# Mutating a minibinder against a LAGLIDADG domain protein

The target is a homing endonuclease LAGLIDADG domain-containing protein from the DPANN group.

Target sequence: MEKEEMSPELARVHAHLCGDGSSCIWKTKEKDRKFRAVIGYYNKNQKLLDKFRSDFSKLFEVKMKMRENKEVCVKSIRIFTELRERFGDFGSRKWRIPLEIKEANKELKLEWMTAFFEDEAYHEKRYNRLKTKSVNYNGLKDIKEMLSSLNIECSLTGPNCDSSFYLTIPKFDLIRDFEGFTKEPARQASRKALKV

Starting binder: MEKEILAIEFKEDDKKYRAYAYRNEEDPNYIIARLEVYKKGKLEAVFTFSVDKDTGDVYVESDGDDDTVFDHHGVLKQAANRILNKLR

The two are predicted to dock like this:
Amino acid sequence: MEKEEMSPELARVHAHLCGDGSSCIWKTKEKDRKFRAVIGYYNKNQKLLDKFRSDFSKLFEVKMKMRENKEVCVKSIRIFTELRERFGDFGSRKWRIPLEIKEANKELKLEWMTAFFEDEAYHEKRYNRLKTKSVNYNGLKDIKEMLSSLNIECSLTGPNCDSSFYLTIPKFDLIRDFEGFTKEPARQASRKALKV
Amino acid sequence: MEKEILAIEFKEDDKKYRAYAYRNEEDPNYIIARLEVYKKGKLEAVFTFSVDKDTGDVYVESDGDDDTVFDHHGVLKQAANRILNKLR
Repeated sequence: MEKEEMSPELARVHAHLCGDGSSCIWKTKEKDRKFRAVIGYYNKNQKLLDKFRSDFSKLFEVKMKMRENKEVCVKSIRIFTELRERFGDFGSRKWRIPLEIKEANKELKLEWMTAFFEDEAYHEKRYNRLKTKSVNYNGLKDIKEMLSSLNIECSLTGPNCDSSFYLTIPKFDLIRDFEGFTKEPARQASRKALKV
Repeated sequence: MEKEILAIEFKEDDKKYRAYAYRNEEDPNYIIARLEVYKKGKLEAVFTFSVDKDTGDVYVESDGDDDTVFDHHGVLKQAANRILNKLR
């Protein structure tokens, strides 16, 4: 058994599944009662949805269904199991940065973080900083360690009153590694923080 | 003995949803849940499922067909998230 080498597409797909991904596992009283799974990615930004669908389809040679211009999804217990076995849980409370990314070259590290920040970060332009809120302290600590490996300082603060933590990258507009990064208005980050 | 610990209601588009949570005495890491789907005042679907308290993963056991569960996967996840947020 040979797993595929880490690629920019796989790094982005995994990061988005950790950010705004979803999964639902079910079985019915059908003859064999085998588990079924759906893997989905939700975002109101059509550009992010289309990019995720393209990356995912290239990686797994499947066609993802677009639902109500808000979600791309596919039914596949095979792909779900493969991702889960290789990278562990990718739910909002338990996601981790894979060792394959932590030990990867700069390009792959940036692909993962950029994709995750597109989903989860809030860009406070008035204060020149990027903030990410999550209940997953260990996941945020992974991000801090990975930023440190690129000589990018950040703070990890909390717990907040809702048991979440903040990762904050100061002087974000000066960081050339994220030059050109754009982010949707804060509404998405605020809503996502409430969910965690 | 199934003891309801939470009941919530929410709406999306032209449907109303009632979600119920119950204590799982066999495995405290999971919440037992039920989702009722109403369209125009009529019960359209019912799902019984489990929610992992740590990940929010949804595990559905249903008498219905596969397409019905697939069509509702988004609202099942939303119901799970709402339950977990209320029980926090």

All structures and outcomes here are computed, with no experimental confirmation.

## The binder's helix and edge strand

Here's my read on Phe70Leu in the binder: probably a loss in affinity. The helix residue Phe70 had packed against target Trp26, Val38, Cys73 and Lys75. With leucine, the complex could not be modeled reliably, so any explanation is tentative, but the smaller side chain may have covered that patch poorly.

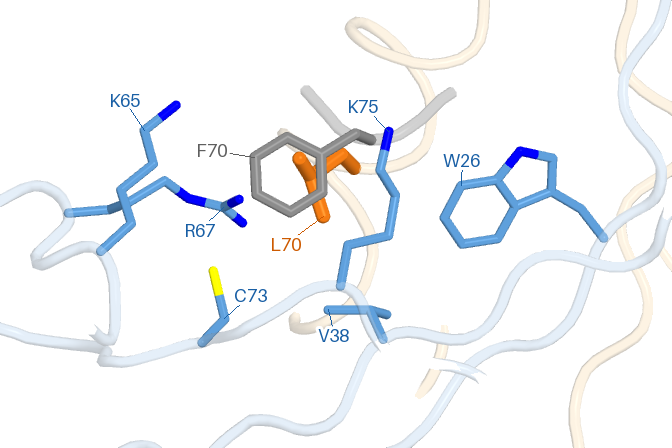
Phe70Leu near target Trp26, Val38, Cys73 and Lys75, with the old side chain gray, the new one orange and target residues blue. Dashes in these pictures mark polar contacts in a single prediction; the discussion ignores those that don't recur across predictions.

The Phe70Ala/His73Val variant's predicted grip was looser than before. Besides removing the phenyl ring, it replaced binder His73, which had hydrogen bonded to target Arg67 and Glu71. Its placement was uncertain, and neither mutation could be blamed individually.

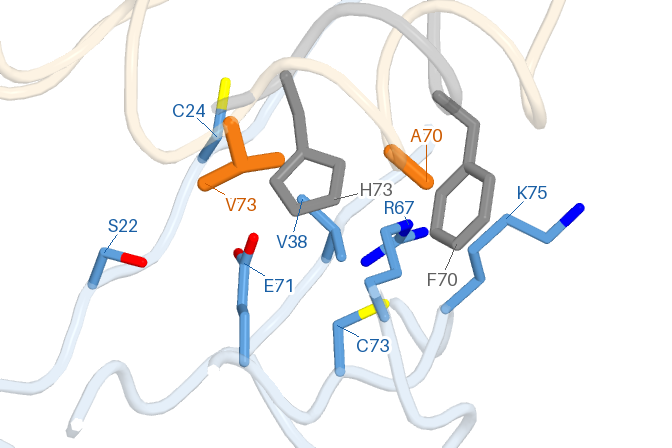
Phe70Ala and His73Val near target Cys24, Val38, Arg67 and Glu71.

The modeled complex suggested that Asp57Leu with Val69Ile tightened binding, and both entered the parent sequence. On the binder's edge strand, Asp57 had formed a salt bridge with target Arg84 but sat near the like-charged Asp89. Leucine instead packed against target Ser23, Ile25 and Phe80, a plausible fit for a largely hydrophobic spot. Ile69 kept valine's contact with target Trp26, and its share of the gain was unknown.

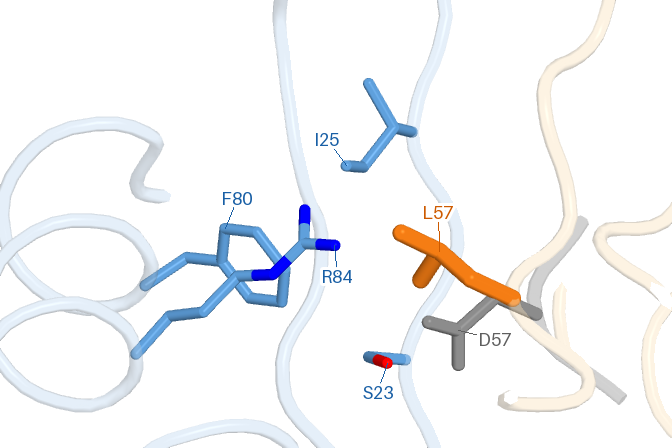
Asp57Leu near target Ser23, Ile25, Phe80 and Arg84.

When Ile69Phe was introduced, predicted binding was greatly weakened. No dependable complex emerged. Valine and isoleucine had both fitted against target Trp26, so I suspect the ring was too bulky.

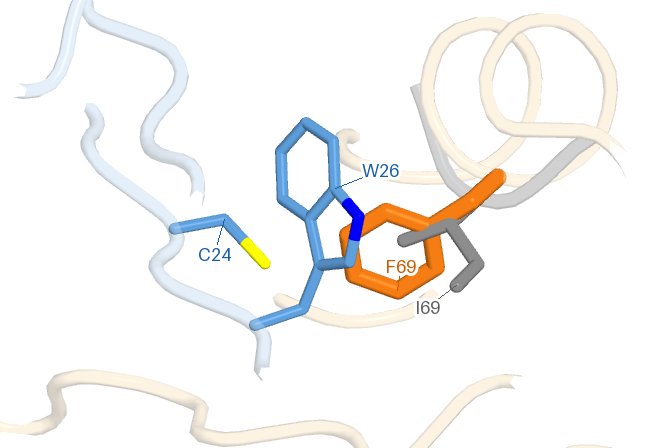
Ile69Phe near target Cys24 and Trp26.

## Along the helix and the neighboring strand

Lys77Asn, in the binder's helix, was predicted to favor binding and was kept. Both side chains packed against target Ser22, but asparagine added a hydrogen bond to the backbone of target Ser23. Its short amide probably suited that nearby partner better than a long, flexible lysine.

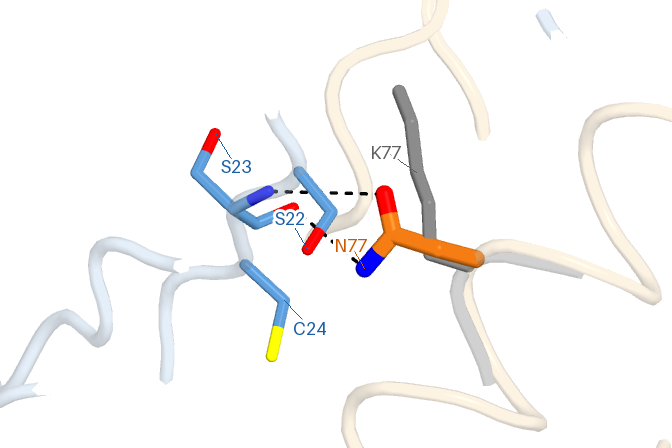
Lys77Asn near target Ser22, Ser23 and Cys24.

My read on Glu12Trp with His73Arg: probably a large loss in affinity. Binder Glu12, on the first strand, had only grazed target Lys70, while His73 had nestled against target Val38, Glu71 and Cys73. Either larger replacement might have disrupted the fit, but the modeled arrangement was too uncertain to tell.

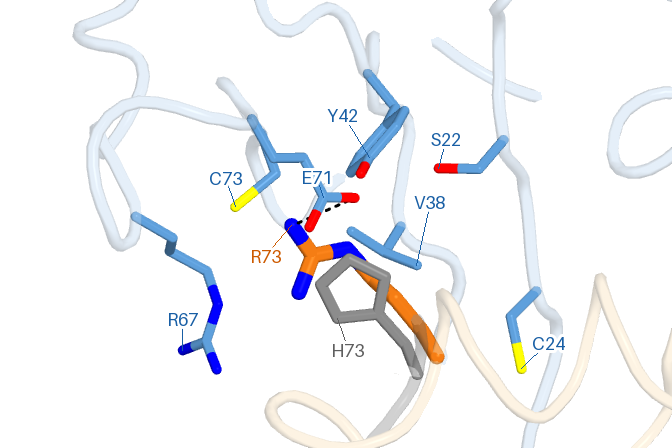
His73Arg near target Val38, Glu71 and Cys73.

With His73Val alone, the computed grip was tighter than before, and this became the parent sequence. Valine gave up the hydrogen bond to target Glu71 and packed against target Ser22, Ser23, Cys24 and Val38. Compact hydrophobic packing apparently mattered more here. That casts suspicion on Phe70Ala in the earlier pair, although the background had since changed.

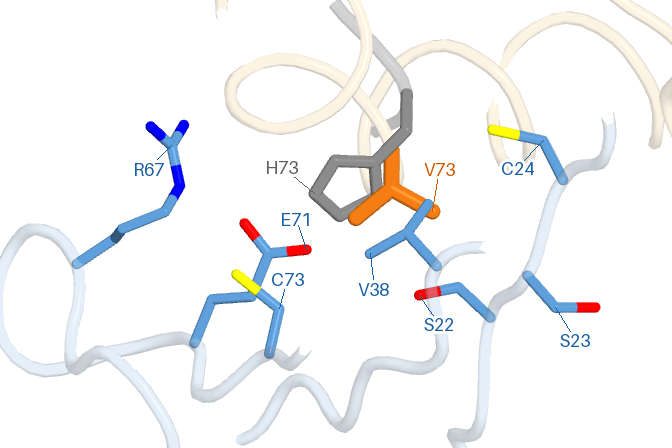
His73Val near target Ser22, Ser23, Cys24 and Val38.

Modeling suggested that Asn81Asp did not change binding, so Asn81 stayed. Both helix side chains hydrogen bonded to target Ser92, and the added charge brought no evident benefit.

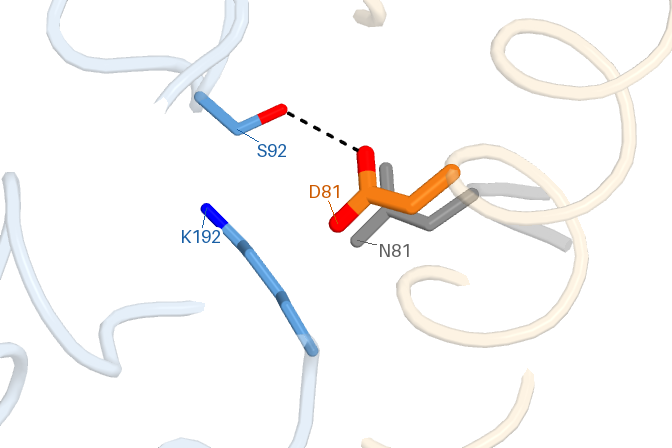
Asn81Asp near target Ser92 and Lys192.

Introducing Gly74His improved predicted binding, and it was carried forward. Glycine had made a backbone hydrogen bond to target Glu71, whereas histidine packed against target Tyr42, probably using ring surface that glycine could not offer. Nearby salt bridges also shifted, with binder Asp13 gaining one to target Lys44.

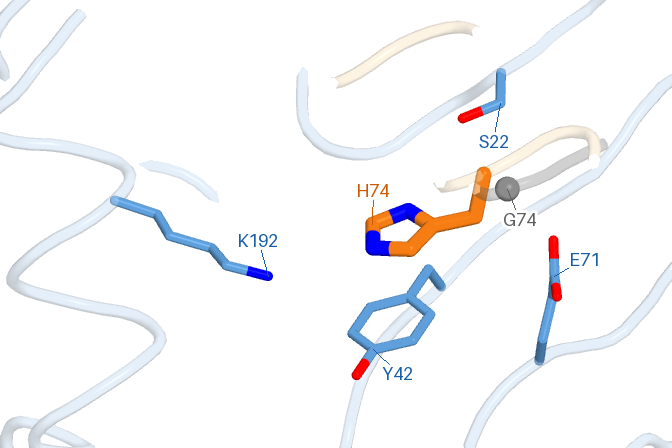
Gly74His near target Tyr42 and Glu71.

Leu76Ala, also in the helix, was predicted to disfavor binding strongly. Leucine had only brushed target Cys24, and alanine made no consistent contact. That hardly explains so large an effect, so perhaps leucine supported the binder's own fold.

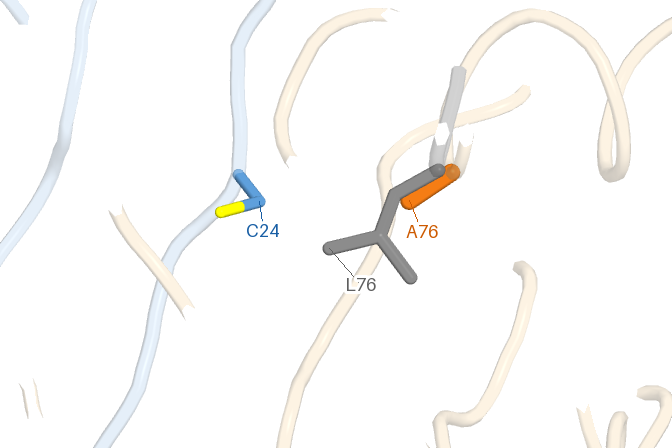
Leu76Ala near target Cys24.

## Strands, loops and the start of the helix

Here's my read on Val58Ile: probably no real difference in affinity, and valine stayed. Both residues packed against target Cys24 and paired with target Ile25 through backbone hydrogen bonding. Since both are beta-branched, they likely suited the strand equally.

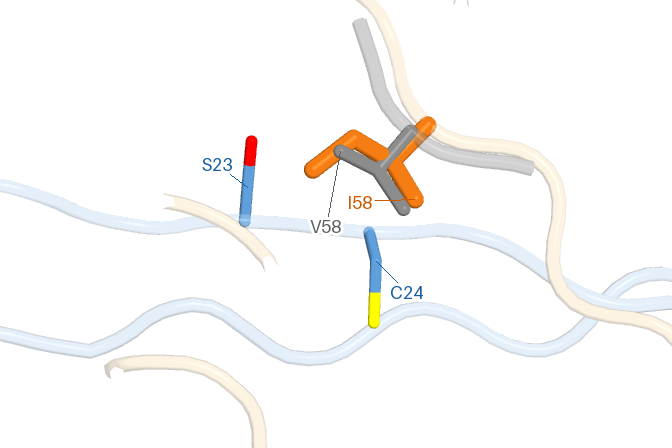
Val58Ile near target Ser23 and Cys24.

The Glu12Pro variant's modeled grip was looser than before. Glu12's faint contact with target Tyr42 disappeared, as did neighboring Asp13's salt bridges to target Lys44 and Lys70. Proline lacks a backbone NH and may have distorted the strand that positioned Asp13.

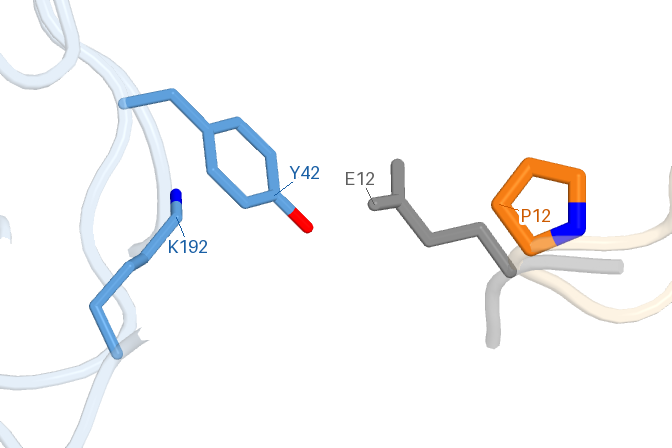
Glu12Pro near target Tyr42 and Lys192.

The modeled complex suggested that Ser62Gln with Phe70Asp left binding about the same, so neither was kept. Asp70 traded phenylalanine's broad packing for a salt bridge and contact with target Lys75. In the loop, where serine had skimmed target Lys29, glutamine hydrogen bonded to that residue's backbone and packed against it, Trp26 and Thr28. These additions may have offset the missing ring, but neither mutation was tested alone.

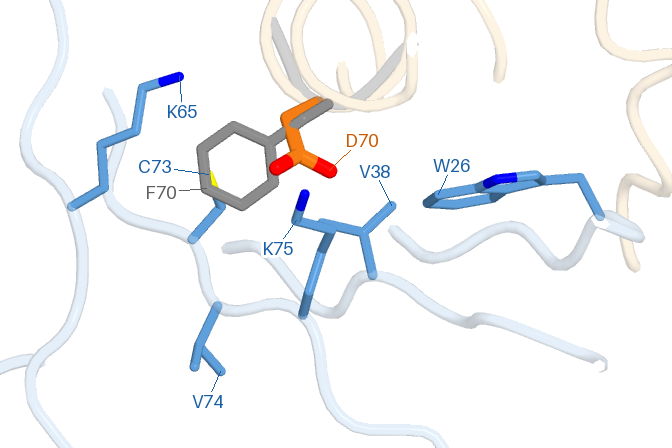
Phe70Asp near target Val38, Lys65, Cys73, Val74 and Lys75.

When Leu57Ala and Leu76Phe were introduced together, predicted binding was weakened. Ala57 lost leucine's packing against target Ile25 and Phe80, while Phe76 made fuller contact with target Cys24. The uncovered hydrophobic patch is a plausible cause, though the larger ring could also have strained the binder.

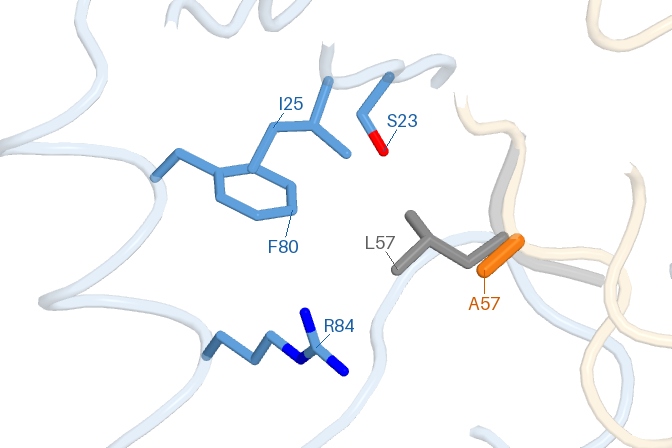
Leu57Ala near target Ile25, Phe80 and Arg84.

Asp66Glu, early in the helix, had a neutral influence on computed binding and was dropped. Either acid packed against and hydrogen bonded to target Trp26 while forming salt bridges with target Arg36 and Lys75. The site seemed to tolerate the extra length.

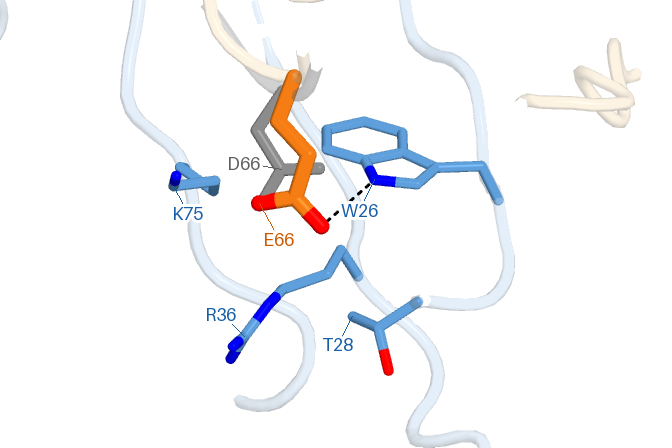
Asp66Glu near target Trp26, Arg36 and Lys75.

My read on Tyr59Ile with Ala80Arg: probably a gain in affinity, and both were kept. Ile59 packed against target Ile25 as tyrosine had, and neither residue at position 80 touched the target consistently. Elsewhere, binder Ser62 gained packing on target Trp26, and Asp67 replaced Asp66 in bridging to target Lys75. The contacts offered no clear explanation, nor a way to divide the credit.

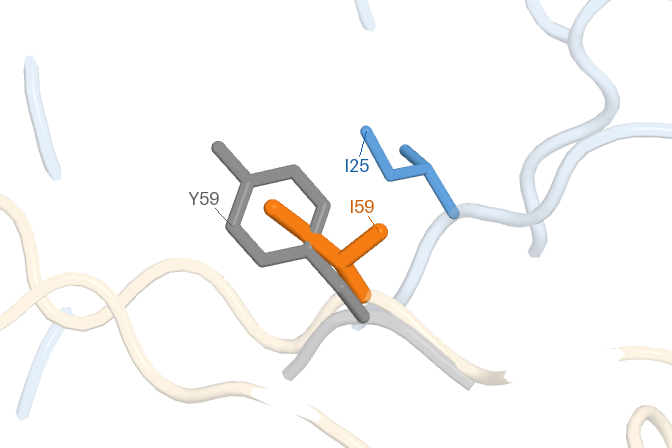
Tyr59Ile near target Ile25.

## The interface as a whole

The best design combined Asp57Leu, Tyr59Ile, Val69Ile, His73Val, Gly74His, Lys77Asn and Ala80Arg. Its interface was modeled confidently, and its predicted binding was far better than the starting binder's.

Final binder: MEKEILAIEFKEDDKKYRAYAYRNEEDPNYIIARLEVYKKGKLEAVFTFSVDKDTGLVIVESDGDDDTIFDHVHVLNQARNRILNKLR

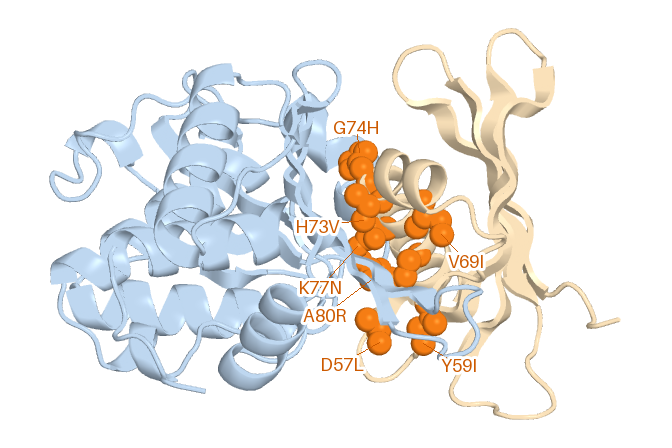
The final complex, with the target pale blue, the binder pale orange and side chains that differ from the start as orange spheres.

The predictions favor a binder strand that pairs with target Ile25 through the backbone at positions 58 and 60, with leucine at 57 covering target Ile25 and Phe80. On the helix, they favor a branched aliphatic residue at 69 against target Trp26, a compact hydrophobe at 73 against Cys24 and Val38, histidine at 74 against Tyr42, and asparagine at 77 for the Ser23 backbone. Phenylalanine was the best-supported choice at 70, although aspartate was tolerated alongside Gln62.

Around this core, the modeled interface used acidic binder residues at 13, 66 and 67 to meet the target's lysines and Arg36, and a hydrogen-bonding side chain at 81 for target Ser92. The predictions argue against phenylalanine at 69, leucine at 70, proline at 12 and alanine at 76, even though those last two positions made little direct contact. Trp12, Arg73, Ala57, Ala70 and Phe76 also warrant caution, but each was tested only as part of a pair.